Designing a minibinder against a DUF4890 domain-containing protein

The target is a DUF4890 domain-containing protein from Chitinophagaceae, and the site is a largely helical surface rich in charged side chains. All structures and binding outcomes here are computed predictions, not measurements.

Target sequence: MKKILLVCCFAVLGATSFAQSGPTDAPVSKEEKARQKARQEQDLNDAFKATGLTDSQVSSVREVLETASKASKELKANTALTEDQKVEAKKKISDDKNTRLKEIMGADTYRKWNEVRKEQKARASAE

Starting 64-residue minibinder: SMSDAELRRRIEPIFLEASAKAFPMDSAVFDLTVDLAHARFPGVPKRIIRIIVSDYGDKYYPNQ

Backbone model:
Amino acid sequence: MKKILLVCCFAVLGATSFAQSGPTDAPVSKEEKARQKARQEQDLNDAFKATGLTDSQVSSVREVLETASKASKELKANTALTEDQKVEAKKKISDDKNTRLKEIMGADTYRKWNEVRKEQKARASAE
Amino acid sequence: SMSDAELRRRIEPIFLEASAKAFPMDSAVFDLTVDLAHARFPGVPKRIIRIIVSDYGDKYYPNQ
């Protein structure tokens, strides 16, 4: 048993008989990138279903996530900001995203959403 | 004294542990990780640690 405290909480760590993702060769990293994107989309859809969001809420959540993604990409490309300023801007993008998610879902659904996303992250790290 | 690469390698597990403890995963994760890492590396400017933690946030929580 490894020191699980050093890694993300894994509710299902007992089924890690093979790592589907890990630090591997460069060819696997390209294929790993494509696989990672597919897993992220599947995980997102699973989270929408698990939290019982309406179609309107799903559309609003996708817009919030896309807005944050675009802001992050623009920030990464910005050469006028210092690294420290970029760190602060990233925190602001994340805080705004989470505020909007909580407004769309309400507190109880937002908590359930975060628990689902936590489990999905833990499973992806074990893969 | 410690190289940037070695420092980053040492902060990675701290990031992963902190992100497991902090929900929602946003600036609370970043603040917690920075505080934990700075406690272990008090001679490293906190500004540098924040940059490294931000980079790990990008690595493990890429845009959706």
């Amino acid at each position: 048993m490894k020191k699980i405290l050093l890694v993300c909480c894994f509710a299902v760590l007992g089924a890690t008989s093979f790592a589907q993702s890990g630090p591997t060769d460069a060819p696997v990293s390209k294929e790993e990138k494509a696989r990672q994107k597919a897993r992220q989309e599947q995980d997102l859809n699973d989270a929408f279903k698990a939290t019982g969001l309406t179609d309107s809420q799903v559309s609003s959540v996708r817009e919030v996530l896309e807005t944050a993604s675009k802001a992050s990409k623009e920030l990464k490309a910005n050469t006028a900001l210092t690294e420290d300023q970029k760190v602060e801007a990233k925190k602001k993008i994340s805080d705004d995203k989470n505020t909007r998610l909580k407004e769309i879902m309400g507190a109880d659904t937002y908590r359930k959403w975060n628990e689902v996303r936590k489990e999905q992250k833990a499973r992806a790290s074990a893969e | 004294s410690m190289s940037d690469a070695e420092l980053r390698r040492r902060i990675e597990p701290i990031f992963l542990e902190a992100s497991a403890k902090a929900f929602p995963m946003d600036s609370a994760v970043f603040d917690l990780t920075v505080d934990l890492a700075h406690a272990r590396f008090p001679g490293v400017p906190k500004r540098i640690i924040r940059i490294i933690v931000s980079d790990y946030g990008d690595k493990y929580y890429p845009n959706q």

At the outset, the binder's second and third helices lie against the target's E83–D95 stretch, while its A20, F23, P24 and Y61 reach target N114–K121. Each candidate is built on the current lead, the best design so far.

1. L16→M/F30→L/R50→K in the binder is predicted to disfavor binding. L30 gives up the packing on target K91, and where R50 formed salt bridges with target D84 and E88, lysine holds only E88. Arginine's broader head probably suits this acidic pair better, though the pose also shifts.

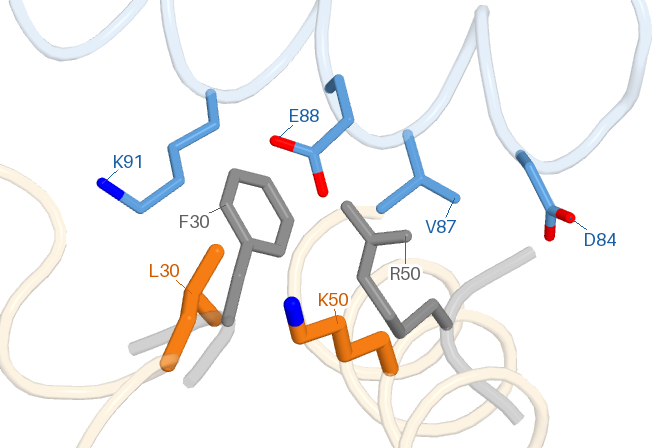
R50→K and F30→L beside target D84, E88 and K91, with old side chains gray, new ones orange and target residues blue. Throughout, dashed lines are the polar contacts of just the one model drawn; only those that persist from model to model count as bonds in the text.

2. The P13→L/D26→N/F30→L variant's predicted engagement fades sharply, leaving no reliable pose. P13 had no stable contact and D26 only grazed target D95 and N98, so I suspect the removal of F30's ring from target K91.

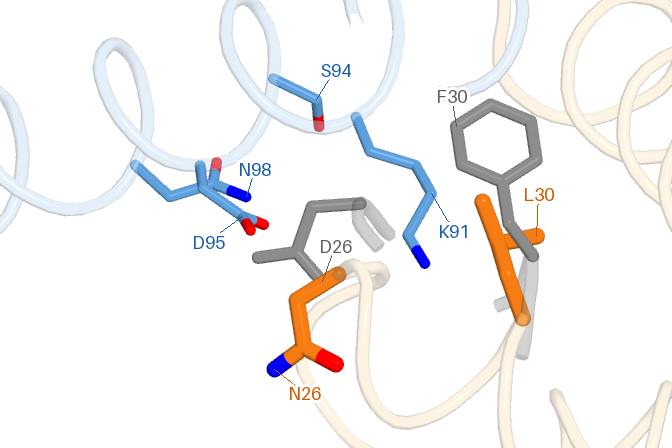
D26→N and F30→L near target K91, D95 and N98.

3. The L16→D/A20→V/D31→I/S54→T variant is expected to bind less avidly than the current lead. It docks differently, with D16 pairing with target K2 and V20 against target K118, K121 and A122. These gains apparently cannot repay the loss of D31's salt bridge to target K91 and S54's hydrogen bond to target K90.

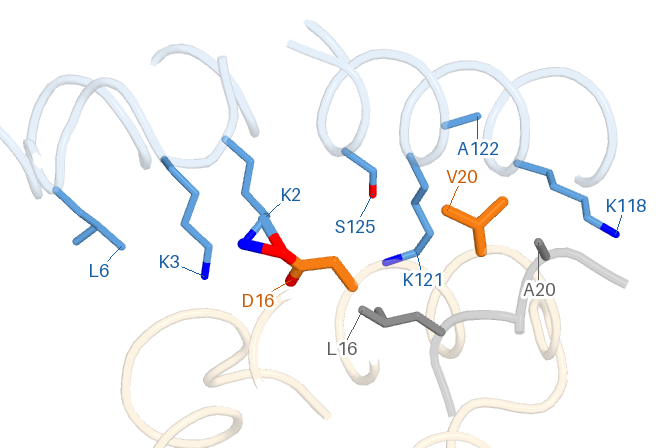
A20→V and L16→D with target K2, K118, K121 and A122.

4. As for D4→E/A28→K/I48→T, the binder ends up binding better in the prediction, and all three substitutions carry forward. The pose shifts, but none of these positions holds a target contact before or after, so the contacts leave the gain unexplained.

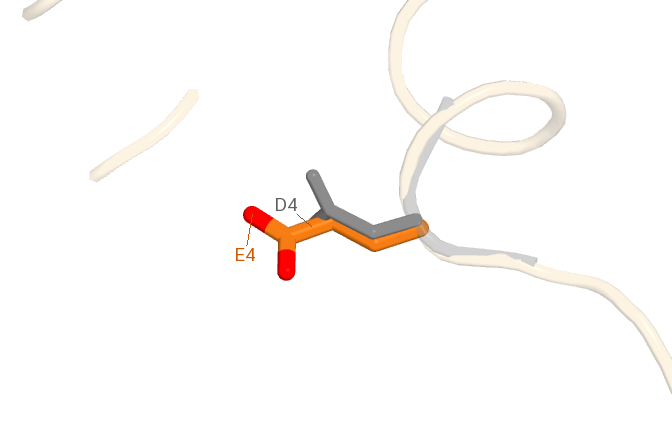
D4→E, with the old binder laid onto the new pose and no target residue close enough to draw.

5. L16→Q/P24→N/Y61→G strongly disfavors predicted binding, and the binder cannot be placed confidently. P24 rested against target N98 and N114, while the other two made only glancing contact in the current lead. Proline's rigid ring may both fill that spot and shape the loop.

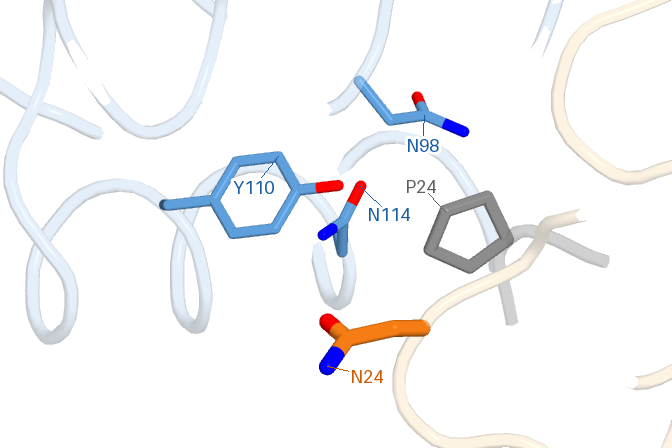
P24→N laid onto the earlier pose, near target N98, Y110 and N114.

6. With S27→A/R47→Y/R50→A, modelled engagement drops steeply and no dependable pose emerges. Alanines cannot reproduce S27's side-chain hydrogen bond to target D95 or R50's salt bridges, and tyrosine removes a positive charge beside target D84. The target's acids probably lose too many partners.

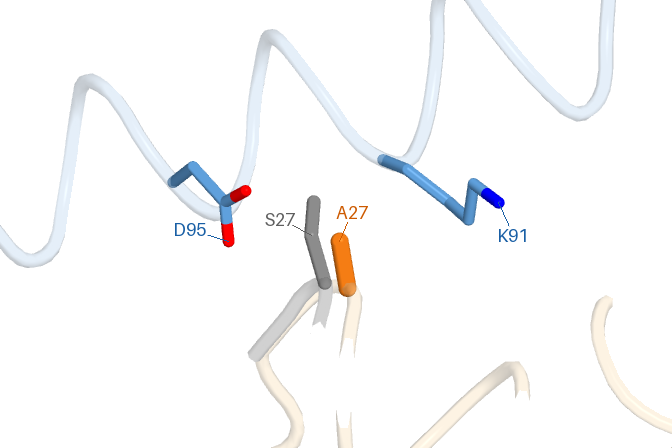
S27→A beside target K91 and D95.

7. The A20→M/F23→L/F30→V/K59→R variant is predicted to bind far less avidly, with no settled pose. F23 lay across target N114, R117, K118 and K121, and F30 against target V87 and K91. Smaller side chains may cover these poorly, while methionine may crowd target K118.

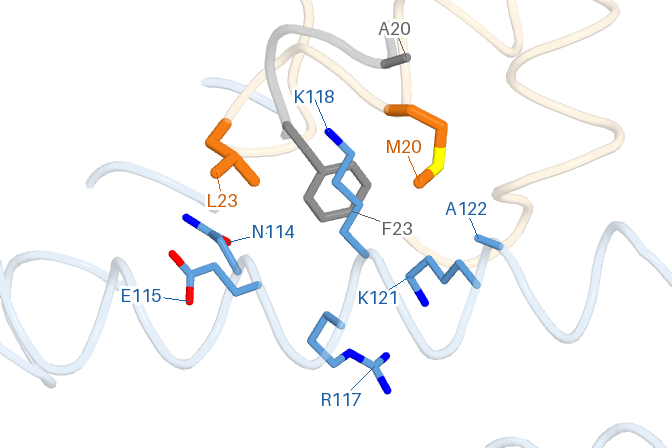
F23→L and A20→M near target N114, R117, K118 and K121.

8. For F23→W/F30→N/R47→Y, computed binding ends up much worse and the placement is uncertain. Asparagine is a poor substitute for a ring against target V87 and the hydrocarbon stem of target K91, although the bulkier W23 or the lost arginine could also contribute.

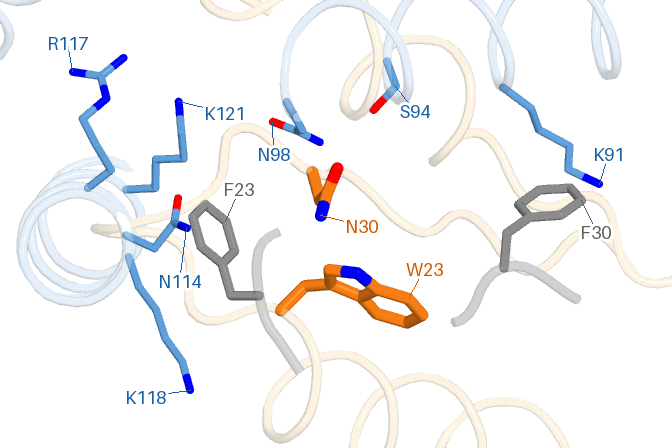
F23→W and F30→N laid onto the earlier pose, near target K91, N114 and K118.

9. E4→D/F23→E/K28→E/L32→H is predicted to disfavor binding. Only position 23 is in steady contact: glutamate keeps target N114 and K118 but lets go of target R117 and K121. That smaller footprint may matter, but so may the binder's added negative charge.

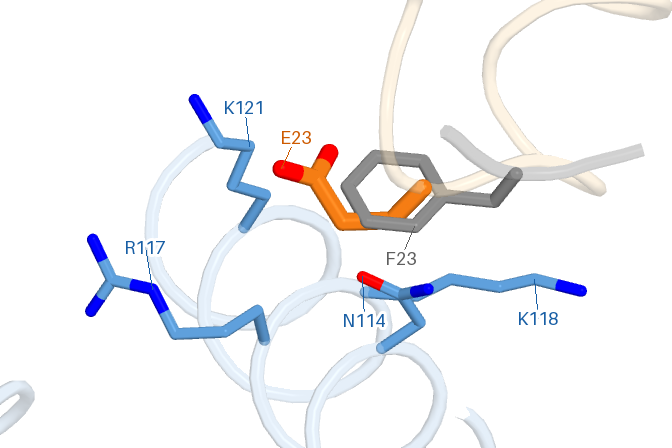
F23→E with target N114, R117, K118 and K121.

10. The S27→A/F30→Y/I51→L variant's predicted engagement fades badly, leaving no trustworthy pose. The substitutions look mild, yet one removes the hydroxyl bonded to target D95 and another adds a hydroxyl to the ring against target V87 and K91. Either could upset a close fit.

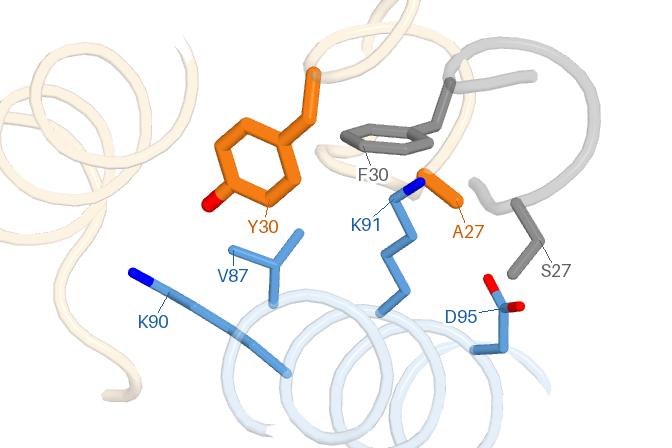
S27→A and F30→Y near target V87, K91 and D95.

11. The A20→G/F23→E/M25→W/I51→L variant is expected to bind more avidly and becomes the current lead. M25 merely brushed target S94, whereas W25 makes a backbone hydrogen bond to target N98. G20 and L51 keep their predecessors' contacts, and in the shifted pose S27 meets target K91 and R47 gains a salt bridge to target D84. E23 packs as it did in candidate 9, so better overall seating is the likelier explanation.

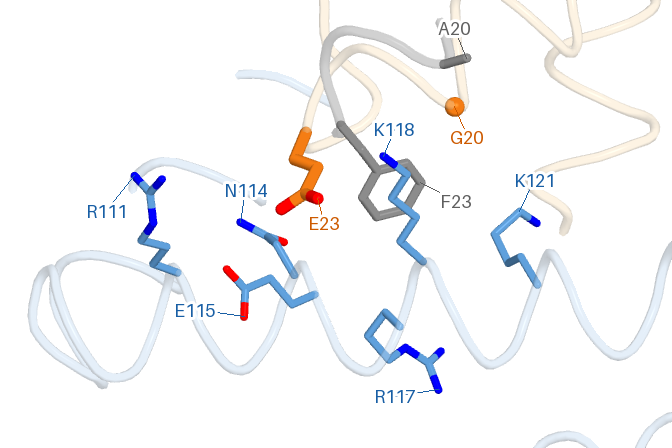
F23→E and A20→G near target N114, E115 and K118.

12. As for E23→Y/W25→S/Y60→Q, predicted binding is far worse, with no convincing pose. W25 and Y60 made backbone hydrogen bonds to target N98 and K121, respectively. The replacements could in principle do likewise, so perhaps the original side chains help position the backbone.

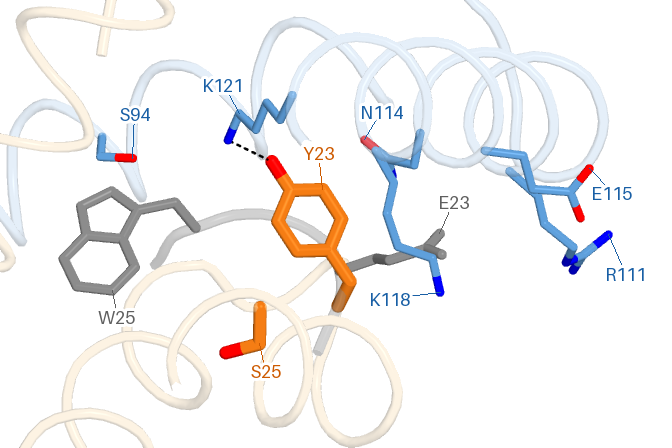
E23→Y and W25→S near target S94, N114 and K118.

13. L16→K/T33→I/P62→G is predicted to favor binding, and all three pass into the current lead. P62 only skimmed target Q40, and none of the new residues makes a lasting contact. Any benefit seems indirect, since the contacts do not account for it.

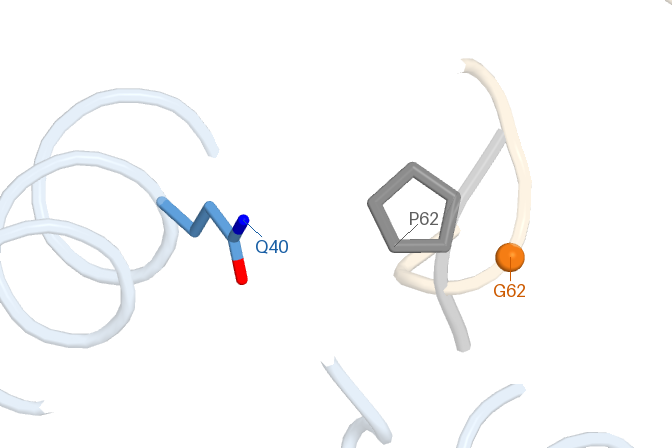
P62→G near target Q40.

14. The E23→L/W25→F/Y56→N variant's modelled engagement fades. In the current lead, E23 lies against target N114 and E115 and hydrogen-bonds to the latter's backbone, which leucine's side chain cannot do. L23 leans on target K118 instead, and the backbone bonds from position 25 to target N98 and from K21 to target K118 disappear, plausibly loosening the loop.

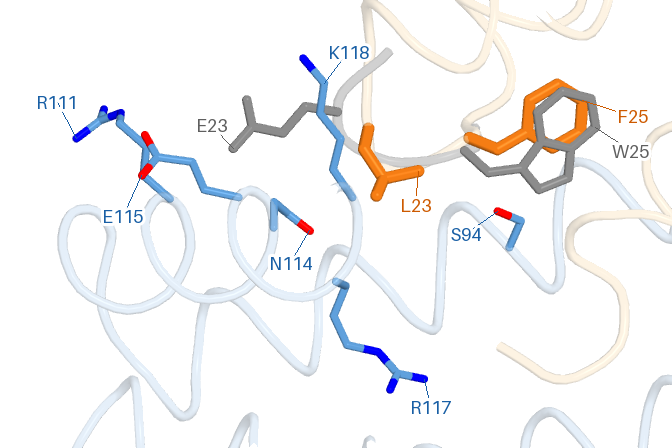
E23→L and W25→F near target S94, N114, E115 and K118.

15. The G20→F/W25→Y/S54→W/Y61→D variant is predicted to bind far less avidly than the current lead. W54 adds packing on target L75 and K86, and D61 pairs with target K97 and K121. However, the pose shifts, and target K90 loses S54's hydrogen bond and D58's packing. More contacts need not mean a better fit.

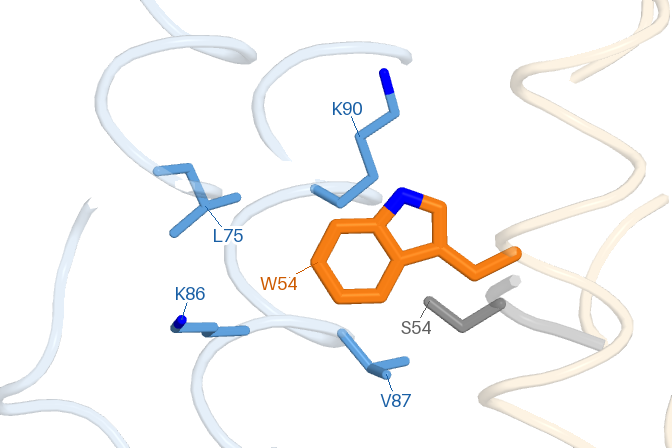
S54→W with target L75, K86, V87 and K90.

16. With S54→F/N63→G/Q64→I, computed binding ends up much worse. F54 touches target K90 but cannot hydrogen-bond to it, and residue 64 moves from target K97 and K121 to target K91 and S94. As the pose shifts, P24 and W25 lose their hold on target N98, suggesting that the disturbance spreads across the interface.

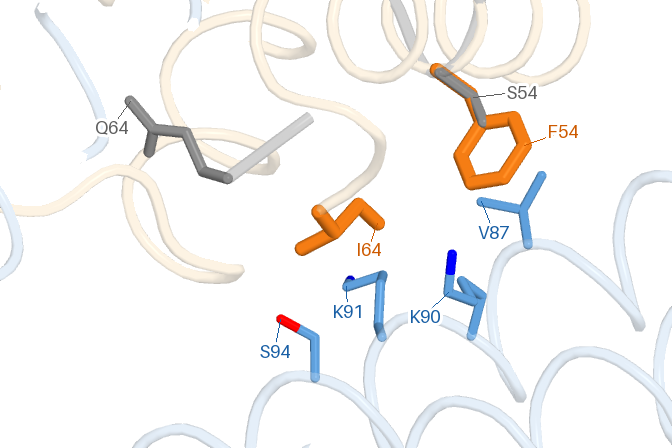
Q64→I and S54→F near target V87, K90, K91 and S94, with the old binder laid onto the new pose.

17. K21→F/A22→S/Y60→L strongly disfavors predicted binding. Position 21 trades its backbone hydrogen bond to target K118 for packing on target A122. The loop finds new partners, including target K97 and K90, but P24 and W25 surrender their previous contacts, which probably costs more.

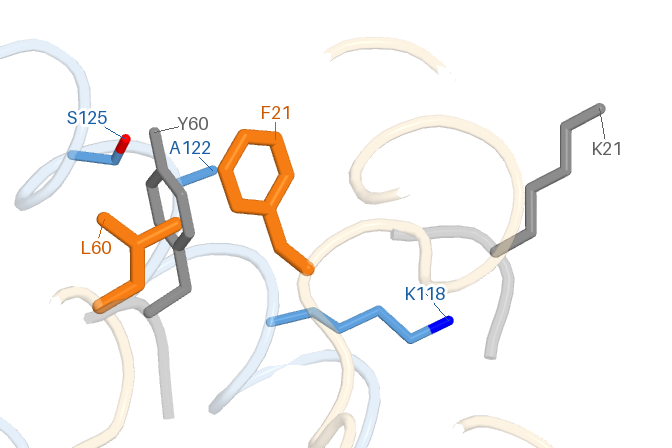
K21→F and Y60→L near target K118, A122 and S125, with the old binder laid onto the new pose.

18. The E23→D/P24→S/F30→M/D31→G variant's predicted engagement falls off sharply, and its pose is unresolved. Both F30's ring and D31's charge are taken from beside target K91, while the loop loses its proline and some reach at position 23. Their separate costs cannot be told apart.

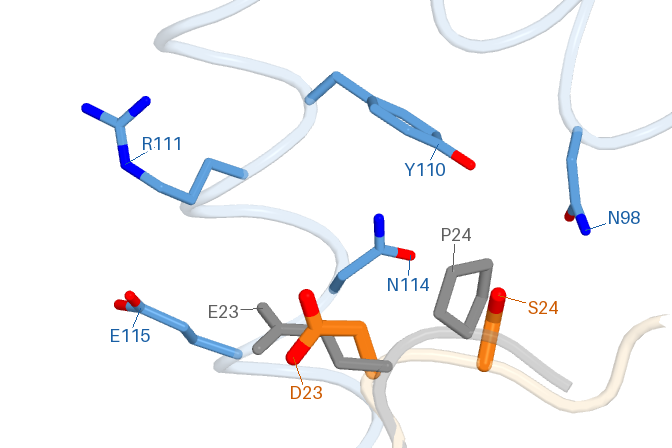
E23→D and P24→S laid onto the earlier pose, near target N98, N114 and E115.

The best design is candidate 13, which includes the substitutions from candidates 4 and 11. It is predicted to bind far better than the start, with a confidently modelled interface.

Final sequence: SMSEAELRRRIEPIFKEASGKAEPWDSKVFDLIVDLAHARFPGVPKRTIRLIVSDYGDKYYGNQ

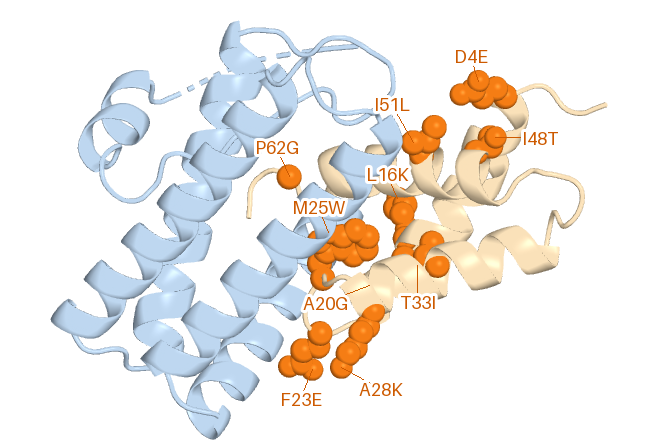
The final complex, with the target pale blue, the binder pale orange and side chains that differ from the start as orange spheres.

The predictions favor a binder that matches this target's charges locally: R47 and R50 at the acidic patch of target D84 and E88, D31 at target K91, and D58 at target K90. Among these, they favor phenylalanine at 30 against target V87 and K91, small hydroxyl-bearing serines at 27 and 54 for target D95 and K90, and an aliphatic residue at 51 against target E83.

They also favor a loop seated on target N98, N114 and E115, here through E23, P24 and W25, with K21's backbone bonded to target K118 and Y61 and Q64 against target K121. Substitutions always came in groups, so each preference is an inference. Still, the predictions argue against replacing P24 or F30, removing S27's hydroxyl, disturbing the D31 and R50 salt bridges, or adding bulk at 54.